User: How does a binder grip a surface where an aromatic ring and a few greasy side chains sit among acids and bases? My target is a cupredoxin domain-containing protein from Acidobacteriaceae, and my binder is a nanobody.

Target: MRFIQSAVIAAALVVLNPMSRFAQQAQVKSTVPVITIHARRYEFSPANIILKQGQQVKLVFVSDDVTHSLAVAGLGLEVRIKKNHSSEVLLTPSKAGNFEGECSIYCGAGHDRMKLGIHVEK

Starting nanobody: QVKLEESGGGLVQAGGSLRLSCAASGRPLSLYLVGWFRQTPGKERELVAAINRRGSITHYADSVKGRFTISRDNAKSTVYLQMNSLKPEDTAVYYCAAKELGYSRDYWGPGTQVTVSS

This is the structural model for those sequences.
């Protein structure tokens, strides 16, 4: 049995300073989900992502070839994706639904094919 | 419907400069992302330079980076391509293209010839 968690460690230590002592150790670090999206001529990869309404997420955009840009009008985003750099966006979607992002700078003759589907769940 | 017309092409010696203009009519060019393309006979059009609607993001083909500069003046509904240090390899018909976000259609000008003599 692997039940070290019994170490309500806290238990023994906590007794000291009742009203305030739990502050020092009880903090649980929250982790913002990270989704990495690669841009290349002529696609975003993954081409579809799923987000949750009201949940903060970090979107990391990376170009695999040239400078791209993503516009998602329904979410108020326009992000430069510079060659050899990553671009990060923190987003907390306020509306559930389906949103489409598209490449917002010419990257070649096929740039119209570059779409990113964004589904925001309730 | 937006209509595009290029100007400023011509004959120039290697090492020289030209400035191309792409003028839009019918609708404000500020609604559009814009690119300059070029084409030599028997080859596909290639993207040379691109600029987003506000002019805050640009892109250049490696072959022209450092020599060409794209810019836009939305008040005049015009996009420019400043071409410096021209080489014979830059000889081509140059086209501007415009696209409105949310729509699939690209609009093209008729093109302007640039010829760089050695």
């Amino acid at each position: 049995m692997r039940f070290i968690q019994s170490a309500v460690i806290a238990a023994a230590l906590v007794v000291l300073n009742p009203m305030s002592r739990f502050a020092q150790q009880a903090q649980v670090k929250s982790t913002v989900p990270v989704i990495t999206i690669h841009a290349r001529r002529y696609e975003f990869s993954p081409a579809n992502i799923i987000l949750k309404q009201g949940q903060q997420v970090k979107l990391v955009f990376v170009s695999d070839d040239v400078t791209h840009s993503l516009a998602v009008a329904g979410l108020g985003l326009e992000v430069r994706i510079k060659k050899n750099h990553s671009s990060e966006v923190l987003l907390t979607p306020s509306k559930a639904g389906n949103f489409e992002g598209e490449c917002s700078i010419y990257c070649g003759a096929g740039h119209d094919r570059m779409k990113l589907g964004i589904h925001v769940e309730k | 419907q937006v209509k595009l017309e290029e100007s400023g092409g011509g004959l120039v010696q290697a090492g020289g400069s030209l400035r191309l203009s792409c003028a839009a009519s019918g609708r404000p060019l500020s609604l559009y992302l814009v690119g300059w393309f070029r084409q030599t006979p028997g080859k596909e059009r290639e993207l040379v330079a691109a600029i987003n609607r506000r002019g805050s993001i640009t892109h250049y083909a490696d072959s022209v980076k450092g020599r060409f500069t794209i810019s836009r003046d939305n008040a005049k509904s015009t996009v420019y391509l400043q071409m410096n240090s021209l080489k014979p390899e830059d000889t081509a018909v140059y086209y501007c293209a415009a696209k409105e976000l949310g729509y699939s259609r690209d609009y093209w000008g008729p093109g302007t010839q640039v010829t760089v003599s050695s």

Expert: It has to cover the nonpolar patches without leaving charged groups stranded away from water or partners. Every structure and change in binding here is computed, not measured. Numbering runs sequentially along each chain, without an antibody scheme.

User: Binder Leu33 packs against target Ser104 and Tyr106, and binder Ile57 against target Arg80 and Ile105. Say we engineer in p.Leu33Ser and p.Ile57Leu. Gain, loss, or no real change?

Expert: A predicted loss, with no reliable pose. Serine may leave the target's ring poorly covered, but this trial cannot separate the substitutions. The starting design remains the running best.

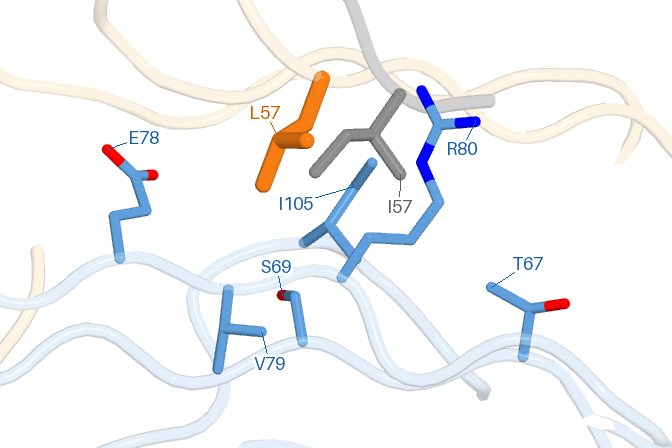
Substitution p.Ile57Leu near target Arg80 and Ile105, with the old side chain gray, the new orange and target residues blue. Each close-up shows one of several predicted models, with close polar atoms joined by dashes; the text follows the consensus of the predictions, so the two can differ.

User: Binder Val34 grazes target Tyr106, and binder Arg53 grazes target Glu78. Are p.Val34Pro and p.Arg53Ser a good idea or a bad one?

Expert: Bad; predicted binding drops sharply, and the pose is uncertain. Proline may distort the strand leaving CDR1, while serine removes a charge near the target's acid.

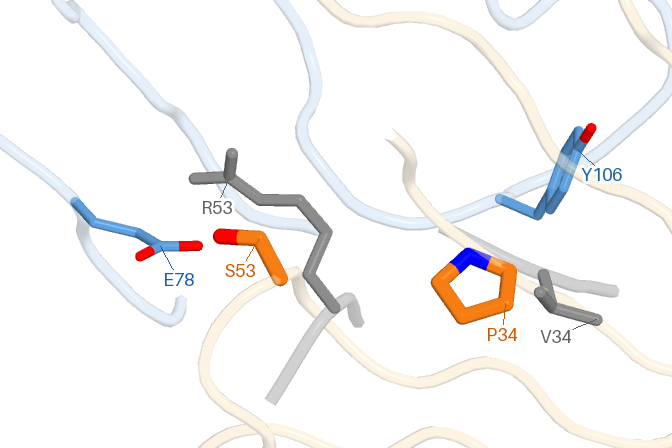
Substitutions p.Val34Pro and p.Arg53Ser with target Glu78 and Tyr106.

User: Binder Asp106 hydrogen-bonds to target Tyr106 but lies near another acid, target Asp112. Gain, loss or no change from p.Asp106Gln?

Expert: Essentially no predicted change, so it is not kept. Glutamine retains the hydrogen bond, rests against the ring and removes the like-charge pairing, apparently to little net effect.

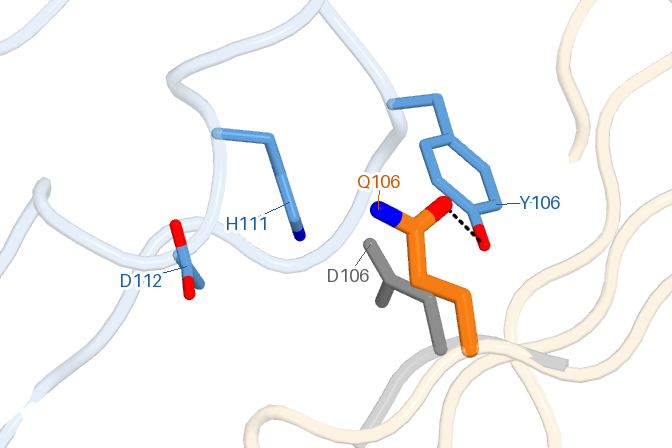
Substitution p.Asp106Gln with target Tyr106, His111 and Asp112.

User: Binder Ala50 contacts target Ile105 and Tyr106; binder Leu101 contacts target Glu102 and Ser104. If p.Ala50Asn and p.Leu101Asn were the only differences from the running best, would binding stay the same?

Expert: No, it is predicted to fall steeply, with no dependable pose. Both put polar amides where hydrocarbon packed, and burying those could be costly.

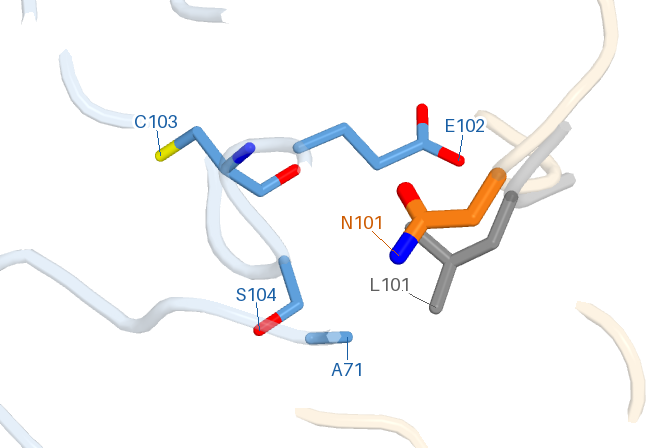
Substitution p.Leu101Asn, overlaid on the earlier pose, with target Glu102 and Ser104.

User: Binder Thr58 brushes target Thr67, Arg80 and Ile105, and the backbone of binder Gly102 hydrogen-bonds to target Glu102. Would p.Thr58Ser with p.Gly102Pro strengthen the grip?

Expert: No, the modelled grip weakens and the pose is unresolved. Proline lacks a backbone NH and stiffens the loop, which could break that bond, though serine may contribute.

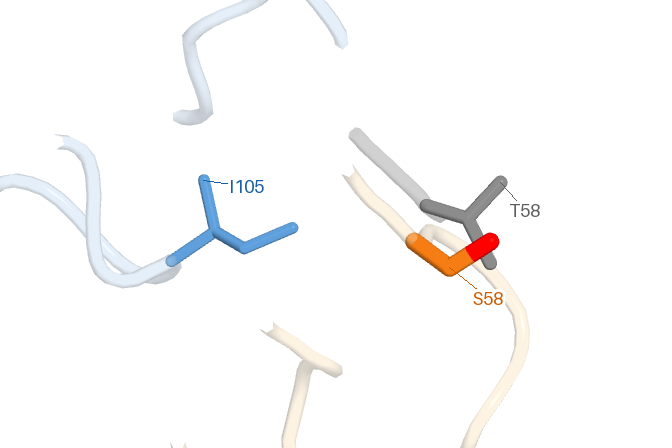
Substitution p.Thr58Ser beside target Ile105.

User: Would you expect p.Ile57Leu alone, where the binder meets target Arg80 and Ile105, to loosen the hold?

Expert: No, the predicted hold tightens, making this the running best. Leucine keeps both contacts and reaches target Thr67 and Lys82, probably because it branches farther from the backbone. That apparently outweighs binder Lys65 approaching target Lys83 and binder Lys99 losing its packing on target Asp112. It also points to p.Leu33Ser as the first trial's liability.

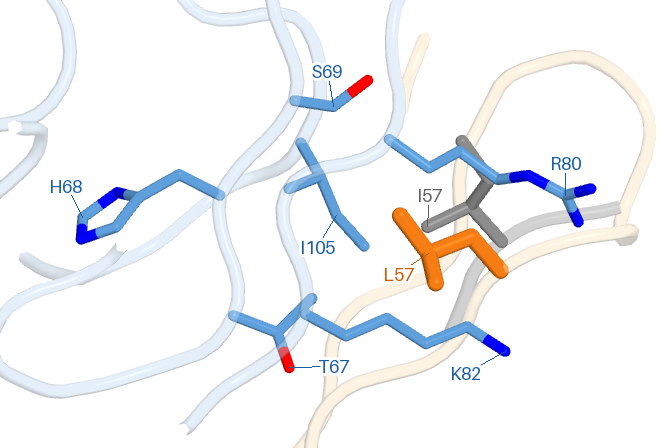
Substitution p.Ile57Leu with target Thr67, Arg80, Lys82 and Ile105.

User: Binder Gly35 just reaches target Tyr106, and binder Leu101 lies against target Glu102 and Ser104. Say we introduce p.Gly35Pro and p.Leu101Ile. Gain, loss, or no real change?

Expert: A large predicted loss, without a trustworthy pose. Proline could disrupt the strand beside the ring, or isoleucine's branching could fit poorly.

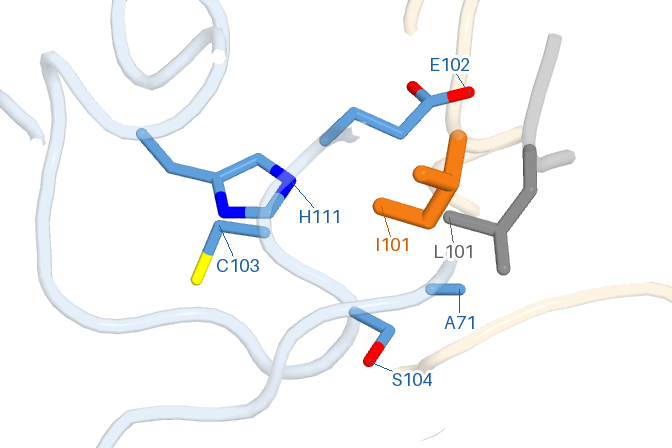
Substitution p.Leu101Ile, overlaid on the earlier pose, with target Glu102 and Ser104.

User: What about p.Ala50Val, where the binder's methyl meets target Ile105 and Tyr106: good idea or bad?

Expert: Bad; computed binding drops heavily, and no convincing pose emerges. Valine is still nonpolar, so the likely problem is space, which would also fit the earlier asparagine result.

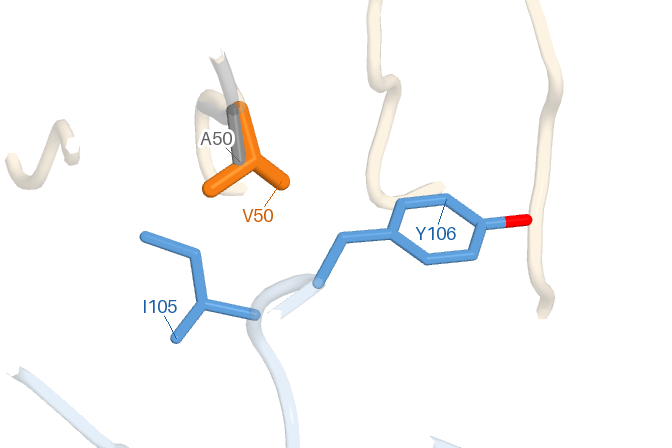
Substitution p.Ala50Val, overlaid on the earlier pose, with target Ile105 and Tyr106.

User: Binder Gly35 skims target Tyr106, while binder Leu57 spans target Thr67, Arg80, Lys82 and Ile105. Gain, loss or no change from p.Gly35Tyr with p.Leu57Ala?

Expert: A large predicted loss, with the pose in doubt. Tyrosine may crowd the target's ring, and alanine is probably too short to replace leucine's packing.

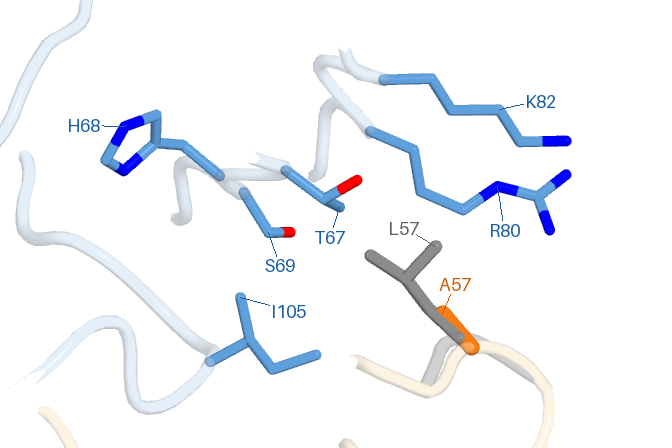
Substitution p.Leu57Ala, overlaid on the earlier pose, with target Thr67, Arg80, Lys82 and Ile105.

User: Binder Lys99 now rests on target Tyr106 and His111, and binder Asp106 hydrogen-bonds to that tyrosine. With only p.Lys99Arg and p.Asp106Gln changed, would binding stay the same?

Expert: No, it is predicted to increase, and both join the running best. Arginine forms a salt bridge with target Glu102 and hydrogen-bonds to target His111 and the Cys103 backbone, despite the target's nearby Lys115. Glutamine adds hydrogen bonds to target Asp112 and the Ala109 backbone, and binder Phe37 gains contact with target Gly108 and Ala109.

Arginine's broad guanidinium group can serve several partners at once. Glutamine alone did little earlier, which suggests arginine or the combination matters.

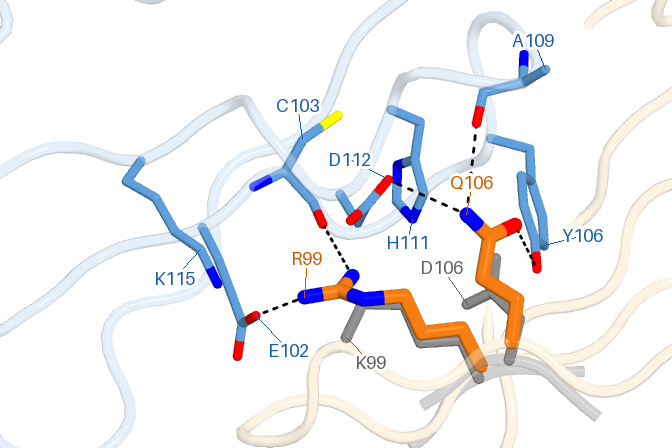
Substitutions p.Lys99Arg and p.Asp106Gln with target Glu102, Cys103, Tyr106, His111 and Asp112.

User: Binder Ser56 only grazes target Arg80, as binder Ala97 now does target Tyr106. Would p.Ser56Asp and p.Ala97Val strengthen the grip?

Expert: Yes, predicted binding strengthens, and the running best takes both. Aspartate forms a salt bridge with target Arg80, and valine packs against the ring. Charge pairing and a filled gap could each help, even though binder Gln106 loses its new hydrogen bonds and binder Arg99 stops packing on target Asp112.

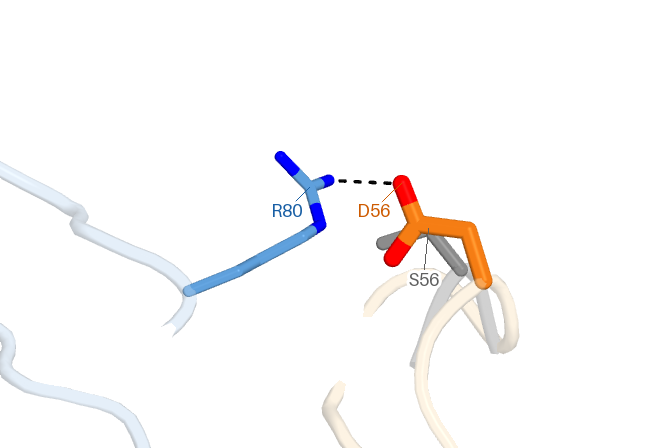
Substitution p.Ser56Asp with target Arg80.

User: Binder Ala50 sits against target Ile105 and Tyr106, and binder Asn52 brushes target Ser104 and Ile105. Would you expect p.Ala50Pro with p.Asn52Met to loosen the hold?

Expert: Yes, it loosens greatly in the prediction. Proline keeps alanine's contacts and methionine packs on target Ile105, so the contacts don't explain it. Crowding or backbone strain is possible.

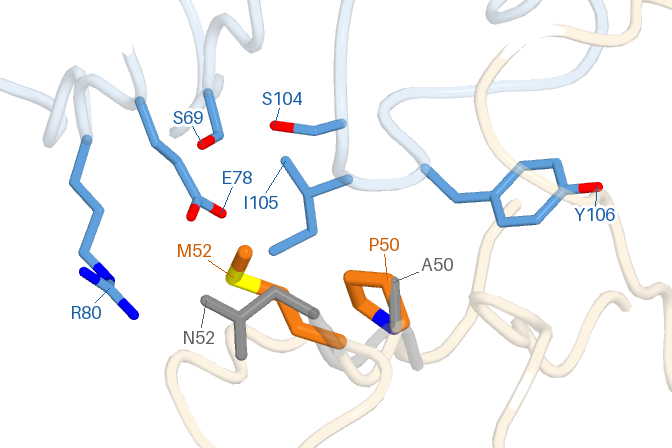
Substitutions p.Ala50Pro and p.Asn52Met with target Ser104, Ile105 and Tyr106.

User: Binder His59 leans on target Val66, and binder Gly35 lightly touches target Tyr106. Say we make p.Gly35Pro and p.His59Gly. Gain, loss, or no real change?

Expert: A large predicted loss, with no secure pose. Losing histidine's packing may hurt. Every replacement of binder Gly35 so far also accompanies a steep drop, suggesting little room there, though none is tested alone.

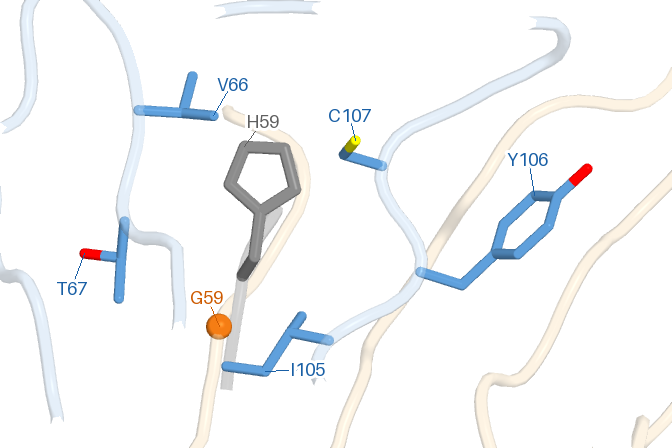
Substitution p.His59Gly with target Val66 and Thr67.

User: Binder Leu33 covers target Ser104 and Tyr106, while binder Arg99 bonds to target Glu102, Cys103 and His111. Are p.Leu33Ala and p.Arg99Lys a good idea or a bad one?

Expert: Bad; predicted binding drops. Alanine hardly reaches leucine's partners, and lysine keeps the salt bridge but loses the other hydrogen bonds. Either could outweigh a new contact between binder Leu101 and target Ala71.

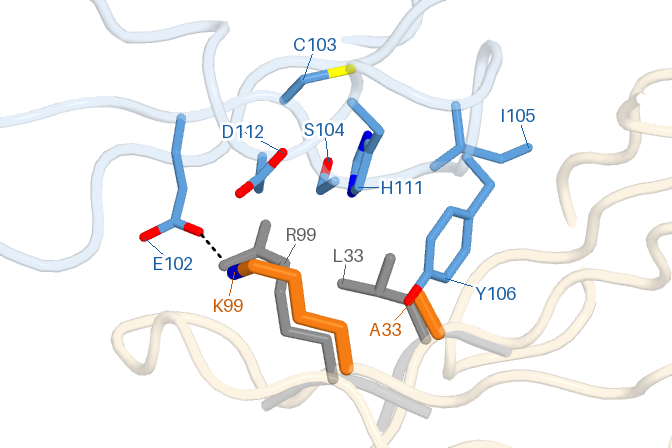
Substitutions p.Leu33Ala and p.Arg99Lys with target Glu102, Cys103, Ser104, Tyr106 and His111.

User: Gain, loss or no change from p.Leu33Lys with p.Leu57Ile? Those binder leucines pack on the target's Ser104 and Tyr106, and its Thr67, Arg80, Lys82 and Ile105, respectively.

Expert: A large predicted loss, and the pose is unreliable. Lysine may bury a charge beside the ring, while isoleucine reverses an earlier gain.

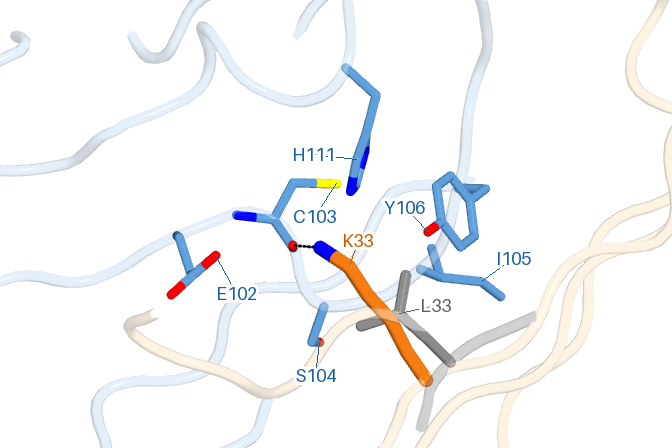
Substitution p.Leu33Lys with target Ser104 and Tyr106.

User: Binder Leu57 reaches target Lys82 among its neighbours, and binder Arg99 bonds to target Glu102, Cys103 and His111. With only p.Leu57Met and p.Arg99Lys changed, would binding stay the same?

Expert: No, it is predicted to decrease sharply. Methionine trades target Lys82 for Ser69, and lysine again keeps the salt bridge without the other hydrogen bonds. Shape probably matters beyond greasiness or charge, though the blame can't be divided.

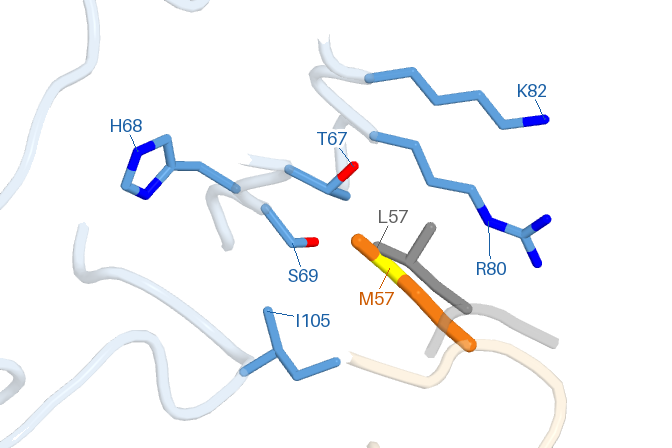
Substitution p.Leu57Met with target Thr67, Ser69, Arg80, Lys82 and Ile105.

User: From those same binder contacts, would p.Leu57Phe and p.Arg99Leu strengthen the grip?

Expert: No, the computed grip weakens greatly, leaving no credible pose. Leucine cannot reproduce arginine's polar bonds, and phenylalanine may be too bulky.

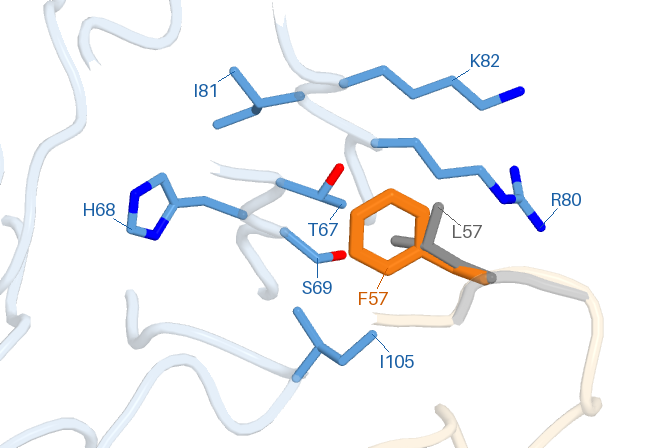
Substitution p.Leu57Phe, overlaid on the earlier pose, with target Thr67, Arg80, Lys82 and Ile105.

User: Binder Val34 grazes target Tyr106, and binder Gln106 packs and hydrogen-bonds there. Would you expect p.Val34Thr with p.Gln106Asp to loosen the hold?

Expert: Yes, the predicted hold loosens. Both keep their contacts, while binder Arg99 exchanges its bond to target Cys103 for a backbone bond to target Tyr106 and packing on target Asp112. That shift, or threonine's polarity, may be responsible; the contacts don't settle it.

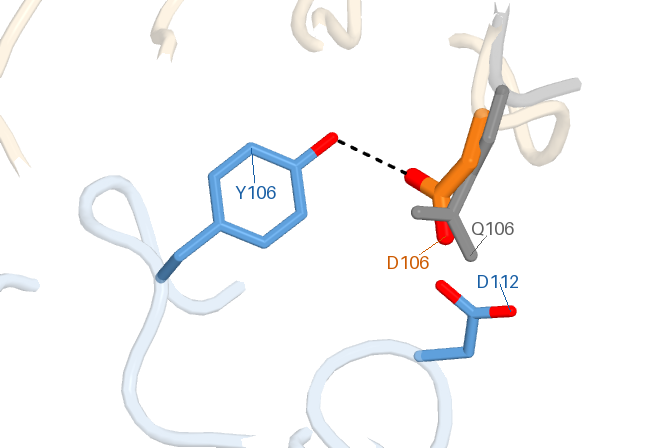
Substitution p.Gln106Asp with target Tyr106 and Asp112.

User: Which design comes out best overall?

Expert: The one carrying p.Ser56Asp, p.Ile57Leu, p.Ala97Val, p.Lys99Arg and p.Asp106Gln. It is predicted to bind far better than the start, with moderate confidence in its interface.

Final nanobody: QVKLEESGGGLVQAGGSLRLSCAASGRPLSLYLVGWFRQTPGKERELVAAINRRGDLTHYADSVKGRFTISRDNAKSTVYLQMNSLKPEDTAVYYCVARELGYSRQYWGPGTQVTVSS

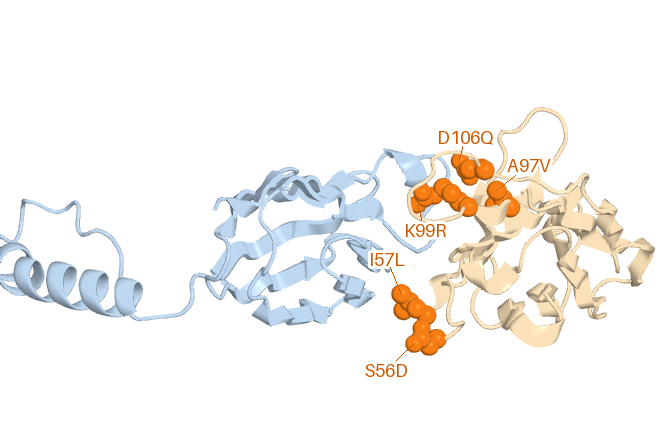
The final complex, with the target pale blue, the binder pale orange and side chains differing from the start as orange spheres.

User: So what does this target want from a binder?

Expert: The predictions favor a close nonpolar fit around target Ile105 and Tyr106, supplied by binder Leu33, Phe37, Leu47, Val97 and a small Ala50, with binder Gln106 hydrogen-bonding to the tyrosine. Beside target Arg80, they favor leucine at binder position 57 and an acid at 56. Toward target Glu102, they favor arginine at binder position 99, with Leu101 packing and Gly102 bonding through its backbone.

They disfavor extra bulk at binder positions 35 and 50, small or charged replacements for Leu33, and prolines at the positions tried. Only p.Ile57Leu and p.Ala50Val shift predicted binding as lone substitutions, so the other preferences are more tentative.